Interviewer: The target is a CARD domain-containing protein from Plectus sambesii, and both chains are numbered sequentially as shown.

Target sequence: MPLDETLKRSLDESRKDICADLNMNELVNQYLHDLLSPDEVSDIKDARGSDKTQMFFIAVKKNIRRIITFMIGLKETHHEDRFHYFCTKEFCDKLVSVLDKP

Starting nanobody: QVQLVESGGGLVQAGGSLRLSCAASGRTSSILLVGWFRQAPGKEREIVGAILFLGDTTYYADSVRGRVTISRDYAQNTVYLQMNSLKPEDTAVYYCAALALEPSPGSGVFEFKRYWGQGTQVTVSS

Co-folded model of the target and the binder:
Amino acid sequence: MPLDETLKRSLDESRKDICADLNMNELVNQYLHDLLSPDEVSDIKDARGSDKTQMFFIAVKKNIRRIITFMIGLKETHHEDRFHYFCTKEFCDKLVSVLDKP
Amino acid sequence: QVQLVESGGGLVQAGGSLRLSCAASGRTSSILLVGWFRQAPGKEREIVGAILFLGDTTYYADSVRGRVTISRDYAQNTVYLQMNSLKPEDTAVYYCAALALEPSPGSGVFEFKRYWGQGTQVTVSS
Repeated sequence: MPLDETLKRSLDESRKDICADLNMNELVNQYLHDLLSPDEVSDIKDARGSDKTQMFFIAVKKNIRRIITFMIGLKETHHEDRFHYFCTKEFCDKLVSVLDKP
Repeated sequence: QVQLVESGGGLVQAGGSLRLSCAASGRTSSILLVGWFRQAPGKEREIVGAILFLGDTTYYADSVRGRVTISRDYAQNTVYLQMNSLKPEDTAVYYCAALALEPSPGSGVFEFKRYWGQGTQVTVSS
């Protein structure tokens, strides 16, 4: 499920804060790799510094399932402090719309 | 598989309060969000509010204008809908529903699953 452009822009503005101090290879290996393409996995693992953060975040925000799986990874690695960046009205509306489908 | 059972409905006078409960059982660890919905006779089902299990963020429909509160009891796997300042137009069958993210057999990826309770009647008399 693709994201609303408003939600994407909001997340982009907070990328550095959301991704601060994360072990992105661990998050990919333990939580995200079944959702990412092999090329996305390889590109993220091979990248360094800010390029790694950018590649990781671009891949994660492609759809709501990836974002929720990333949030599960954040919870399991004790980074729940980042959740407020995701819990916008637009994000909650999206989940409610998934639940309310006929 | 998740089972949801609503309780706490009944008859209440206008201006009164009522707390509904949604007890979840089964594989509840995969639940992302629980929503409360209502359907009055002759009307379409509408969202009342929801709670996101990742951080307990709540959502409320404009139609309930600050008169409801959704909360959780983690130990009992129960979600509550507290309704205050009740009006006759709040009369409806109230349902809880859960959105879960579960592994899908045969594909190896997680998929959204939806679970619904059977509903509880709320009747507000004038």

Designer: All structures and outcomes here are computational predictions, with no assay behind them.

Interviewer: The first candidate is A97Y, in the binder's CDR3, where alanine touches target L99. What happens?

Designer: It brings a large predicted loss, and the binder no longer has a reliable placement on the target. There is probably too little room for a ring.

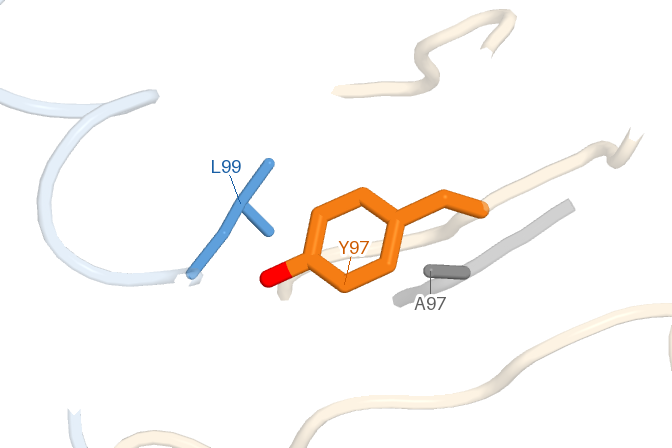
A97Y beside target L99, with the old side chain gray, the new one orange and target residues blue. Only one of the repeated predictions is pictured each time, with dashes for its possible hydrogen bonds; only those that persist from model to model count as bonds in the text.

Interviewer: What about L32F in CDR1, where leucine rests against target I68?

Designer: Computed binding goes up, so L32F enters the parent sequence. Phenylalanine still meets I68. Elsewhere, binder L54 gains target I68 and binder Y59 reaches target C92 and D93, though CDR3 gives up some contacts. The ring may fill this hydrophobic spot better and shift how the binder sits.

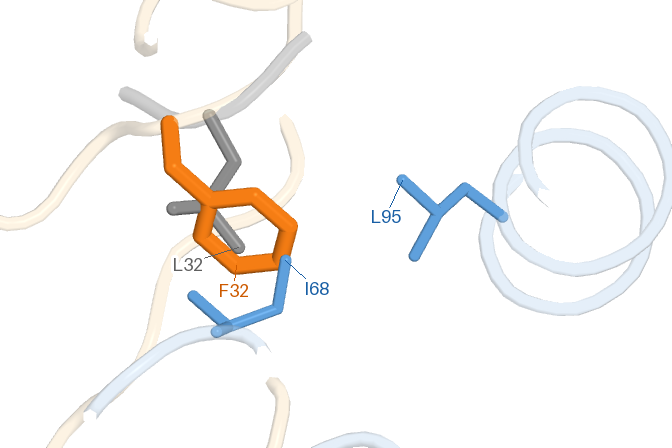
L32F with target I68 and L95.

Interviewer: In CDR3, L101 lies against target R65. How does L101F fare?

Designer: It is a poorer predicted binder. The ring keeps R65 and adds target I68, T69 and I72, but binder L54 loses I68 and I72, and binder R45 loses its hydrogen bond to the backbone of target D100. The ring may compete for surface that CDR2 already covers.

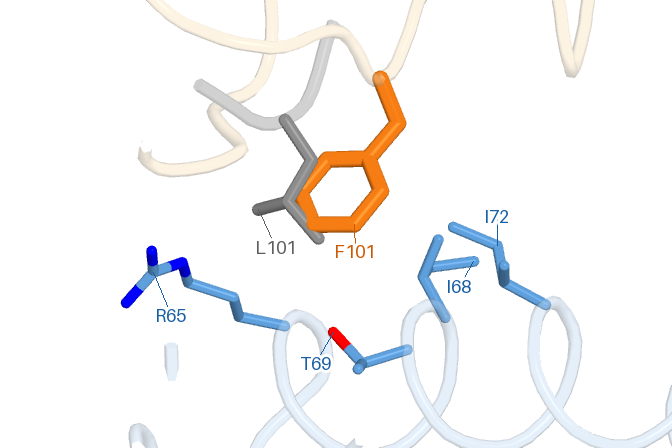
L101F with target R65, I68, T69 and I72.

Interviewer: L54 in CDR2 contacts target I68, M71, I72 and F83. What does L54I do?

Designer: Computed binding goes down. Of those partners, isoleucine retains only F83. It is as hydrophobic as leucine but branches closer to the backbone, which probably limits its reach across the patch.

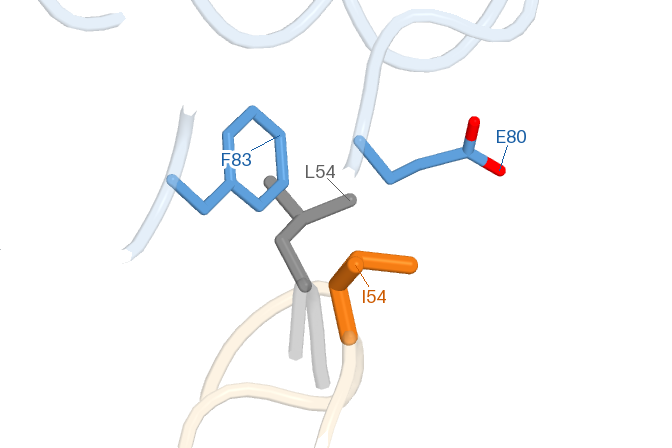
L54I with target E80 and F83, the old binder superimposed on the new pose.

Interviewer: And L52I, also in CDR2? That leucine only grazes target M71, C87, F91 and L95.

Designer: This candidate is predicted to bind worse. Isoleucine settles against target C92 and L95, and nothing is lost elsewhere, so the contacts offer no clear explanation. Its branching may suit the loop less well.

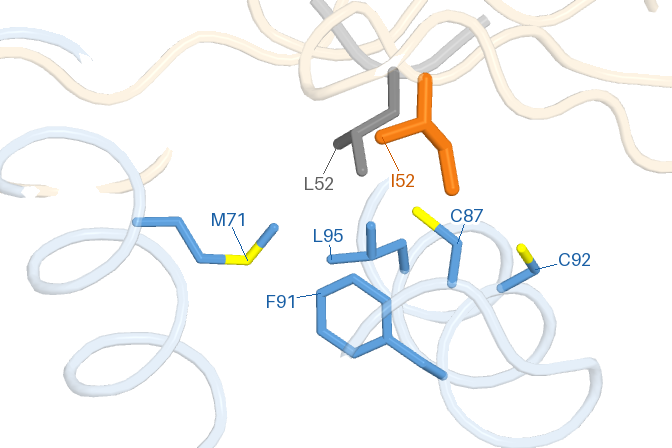
L52I with target M71, C87, F91, C92 and L95.

Interviewer: The binder's own L99, in CDR3, touches target V98. What comes of L99M?

Designer: Computed binding drops sharply. Methionine keeps V98 and adds target L99, and other CDR3 residues gain contacts too, which leaves the drop unexplained. One possibility is that leucine's compact shape fits better than a longer side chain.

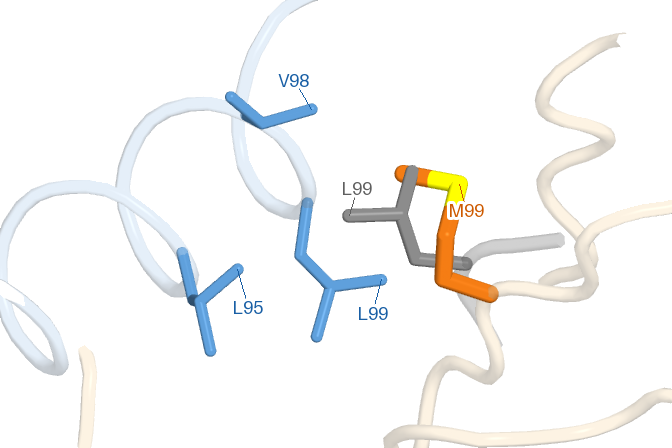
Binder mutation L99M with target L95, V98 and L99.

Interviewer: R114 in CDR3 hydrogen-bonds to the backbone of target V98 and lies against target L99 and K101. How about R114N?

Designer: That is a predicted gain, and R114N joins L32F in the parent sequence. Asparagine hydrogen-bonds to the backbone of both V98 and L99 on the target, while binder F112 picks up target I68. A short amide may serve this helix end with less flexibility to give up than arginine.

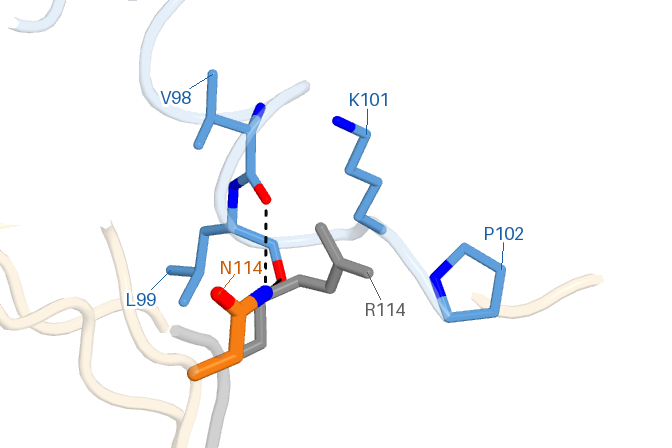
R114N with target V98, L99, K101 and P102.

Interviewer: Binder L101 now touches target R65 and T69. What happens with L101Y?

Designer: It is expected to be a much weaker binder. Tyrosine moves to target I72 and hydrogen-bonds to target K75, while binder L54 again loses target I68 and I72. Both rings tried at 101 strip away these contacts, which suggests that they crowd their neighbor.

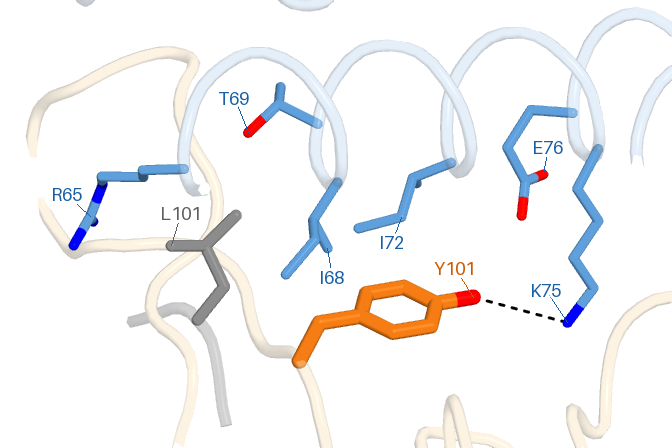
L101Y with target R65, I68, T69, I72, K75 and E76.

Interviewer: Next is L54M, replacing the CDR2 leucine that spans target I68, M71, I72 and F83. The result?

Designer: A large predicted loss. Methionine holds M71, I72 and F83 but lets go of I68, and binder Y59 loses target V96. With contacts also gained elsewhere, that only partly explains the size of the loss. Holding a flexible chain in place may add a cost.

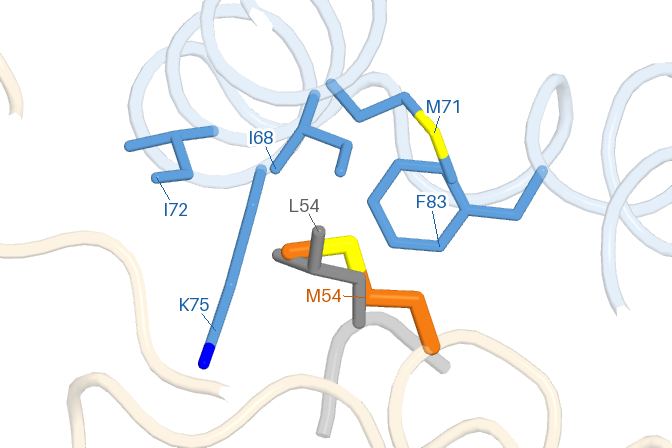
L54M with target I68, M71, I72, K75 and F83.

Interviewer: And L54F, starting from the same leucine on the same patch?

Designer: This one is predicted to bind better, so the parent sequence now carries L32F+L54F+R114N. Phenylalanine touches target I68, M71, I72 and F83, just as leucine does. The likely difference is closeness of fit, with a broad, rigid ring covering the hydrophobic patch more fully.

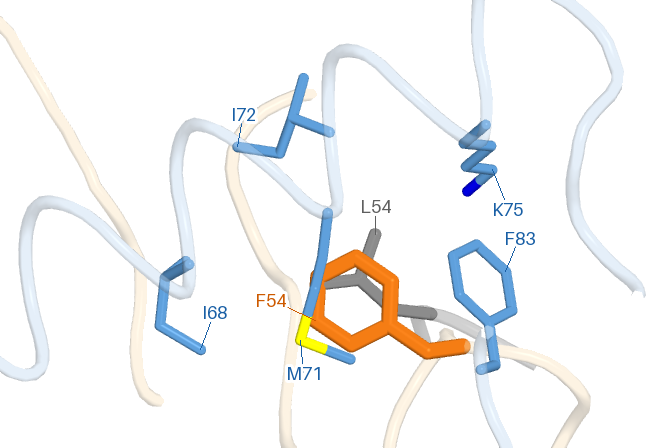
L54F with target I68, M71, I72, K75 and F83.

Interviewer: Binder F32 now sits against target I68 and L95. What does the reversal F32L do?

Designer: Computed binding goes down steeply. Leucine contacts target I68 and I72 but misses L95. Binder F54 loses I72, and binder Y59 loses its hold on target D93, hydrogen bond included. That bond first appears with L32F, so the ring plausibly helps position CDR2.

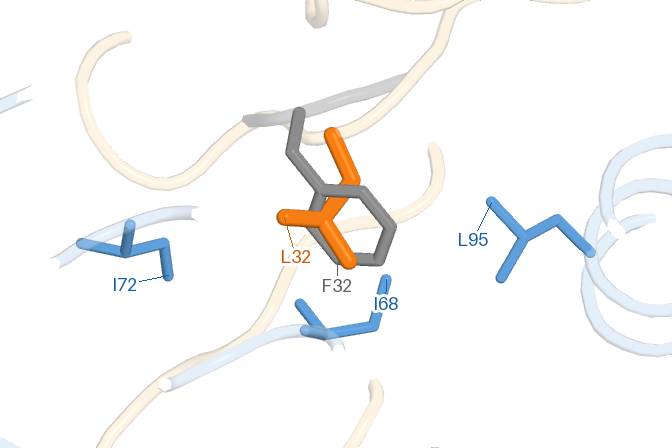
F32L with target I68, I72 and L95.

Interviewer: Binder A97 still touches target L99. How does A97Y fare in the current parent sequence?

Designer: It is a far poorer predicted binder, again without a trustworthy bound arrangement. The mutations adopted in between apparently open no room for tyrosine.

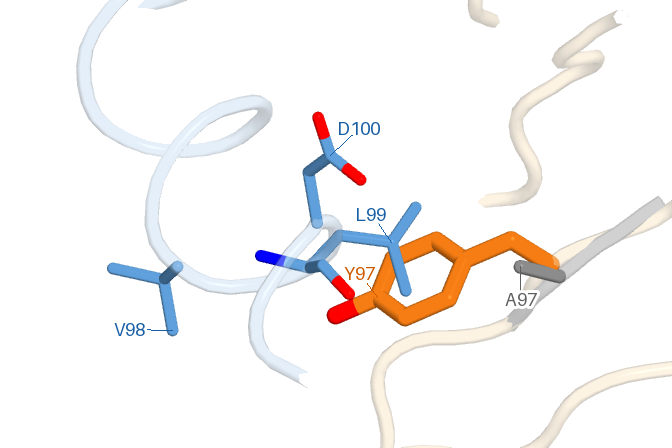
A97Y overlaid on the earlier design's pose, with target V98, L99 and D100.

Interviewer: What about L52A, now that this CDR2 leucine rests on target L95?

Designer: The predicted loss is large. Alanine makes no lasting contact with the target. Binder F32 also loses target L95, and binder F54 loses target I68. Leucine seems to support the packing around it, and the isoleucine result suggests that shape matters as well as size.

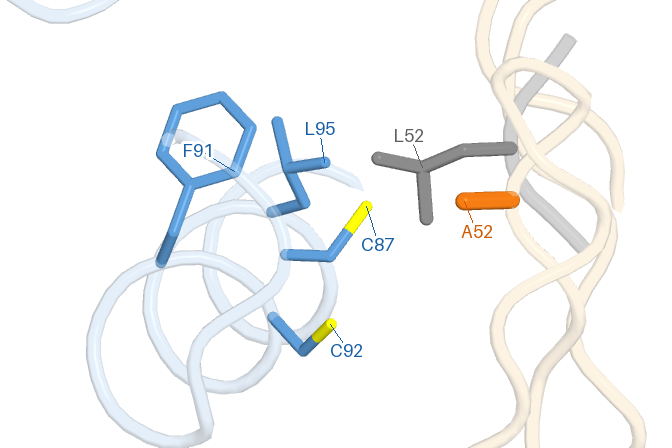
L52A with target C87, F91, C92 and L95.

Interviewer: Back in CDR3, binder L99 contacts target V98. What does L99W give?

Designer: It is predicted to bind much worse. Tryptophan touches target V98 and L99, but binder F32 loses target L95, and framework residues F37 and R45 each lose a contact with target D100. Its bulk probably pushes other parts of the interface out of place.

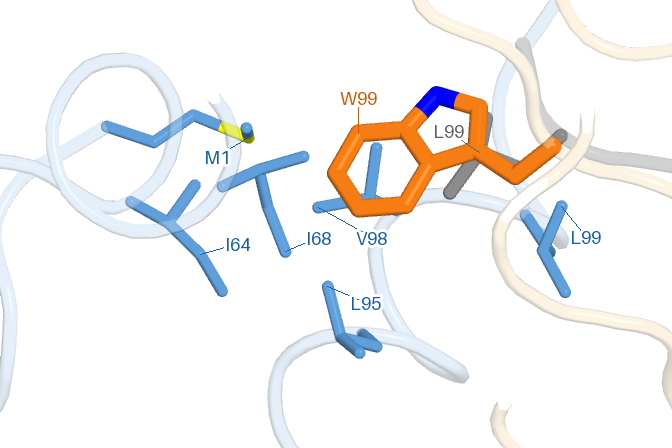
Binder mutation L99W with target M1, I64, I68, L95, V98 and L99.

Interviewer: F32Y adds a hydroxyl to the CDR1 ring that meets target I68 and L95. What follows?

Designer: Computed binding falls a long way. Tyrosine leaves both partners and touches target I72 instead. Burying a hydroxyl without a hydrogen-bond partner is costly, which may drive the ring out of its hydrophobic site.

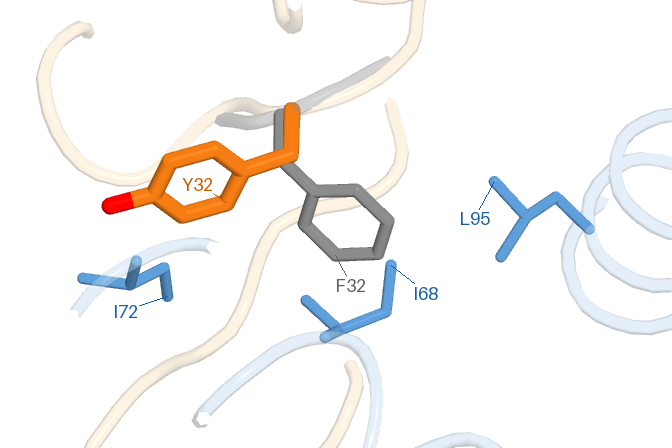
F32Y with target I68, I72 and L95.

Interviewer: How does A97W do, at the binder alanine facing target L99?

Designer: It is expected to be a far weaker binder, and its placement is too uncertain to read contacts from. Like tyrosine, tryptophan is probably too big for the space.

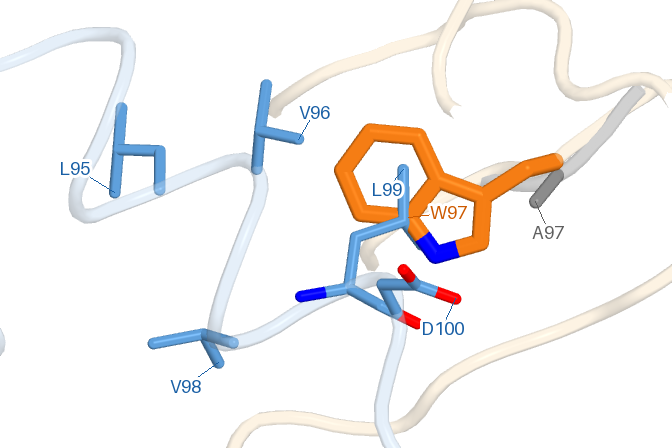
A97W overlaid on the earlier design's pose, with target L95, V96, V98, L99 and D100.

Interviewer: K113 in CDR3 has no consistent partner on the target. What about K113T?

Designer: Computed binding is essentially unchanged, and the parent sequence keeps its lysine. Threonine finds no regular partner either, although binder L101 gains target I72. This side chain probably contributes little to the interface.

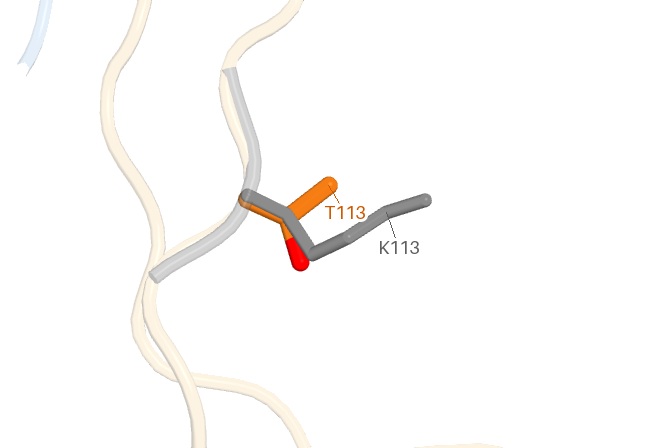
K113T, with no target residue near enough to be drawn.

Interviewer: Binder F54 covers target I68, M71, I72 and F83. What happens with F54V?

Designer: There is a large predicted loss. Valine keeps only F83, and binder L101 trades target R65 for I72. Like isoleucine, valine branches next to the backbone and seems unable to span the patch.

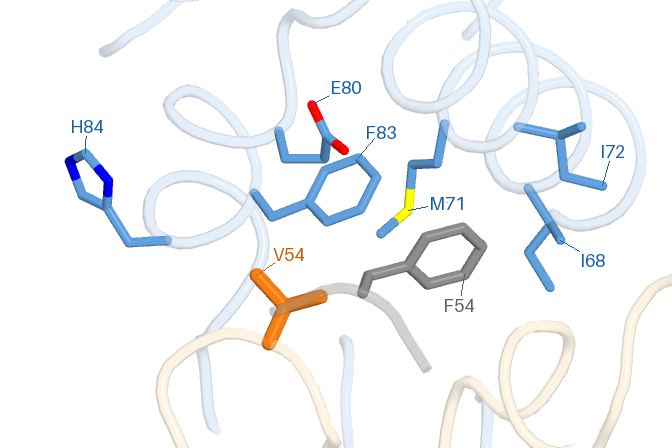
F54V with target I68, M71, I72, E80, F83 and H84.

Interviewer: Which design comes out best overall?

Designer: L32F+L54F+R114N, which is predicted to bind far better than the starting nanobody and has a confidently modelled interface.

Final sequence: QVQLVESGGGLVQAGGSLRLSCAASGRTSSIFLVGWFRQAPGKEREIVGAILFFGDTTYYADSVRGRVTISRDYAQNTVYLQMNSLKPEDTAVYYCAALALEPSPGSGVFEFKNYWGQGTQVTVSS

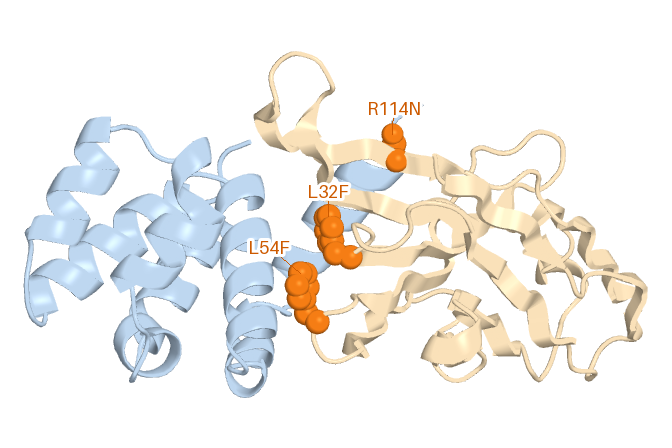
The whole final complex, with the target pale blue, the binder pale orange and the side chains of L32F+L54F+R114N as orange spheres.

Interviewer: So what does this target want from a binder?

Designer: The predictions favor closely fitted hydrophobic side chains on its helices. Phenylalanine is the preferred residue among those tried at binder 32, bridging target I68 and L95, and at binder 54, covering target I68, M71, I72 and F83. Around them, leucine beats the tested alternatives at binder 52, 99 and 101, and the small binder A97 suits target L99.

Polar contacts complete the modelled interface. Asparagine is favored over arginine at binder 114, where in the final design it hydrogen-bonds to the backbone of target L99 and K101. Binder R45 forms a salt bridge with target D100, and binder Y59 hydrogen-bonds to target D93. Binder F37, I47 and F112 add packing, though like R45 and Y59 they are untested by mutation.

The predictions disfavor aromatic rings at binder 97, 99 and 101, methionine at 54 or 99, isoleucine or valine at 54, isoleucine or alanine at 52, and leucine or tyrosine at 32. Extra contacts alone are a poor guide: computed binding tends to reward a side chain that fits its own patch and leaves its neighbors room to cover theirs.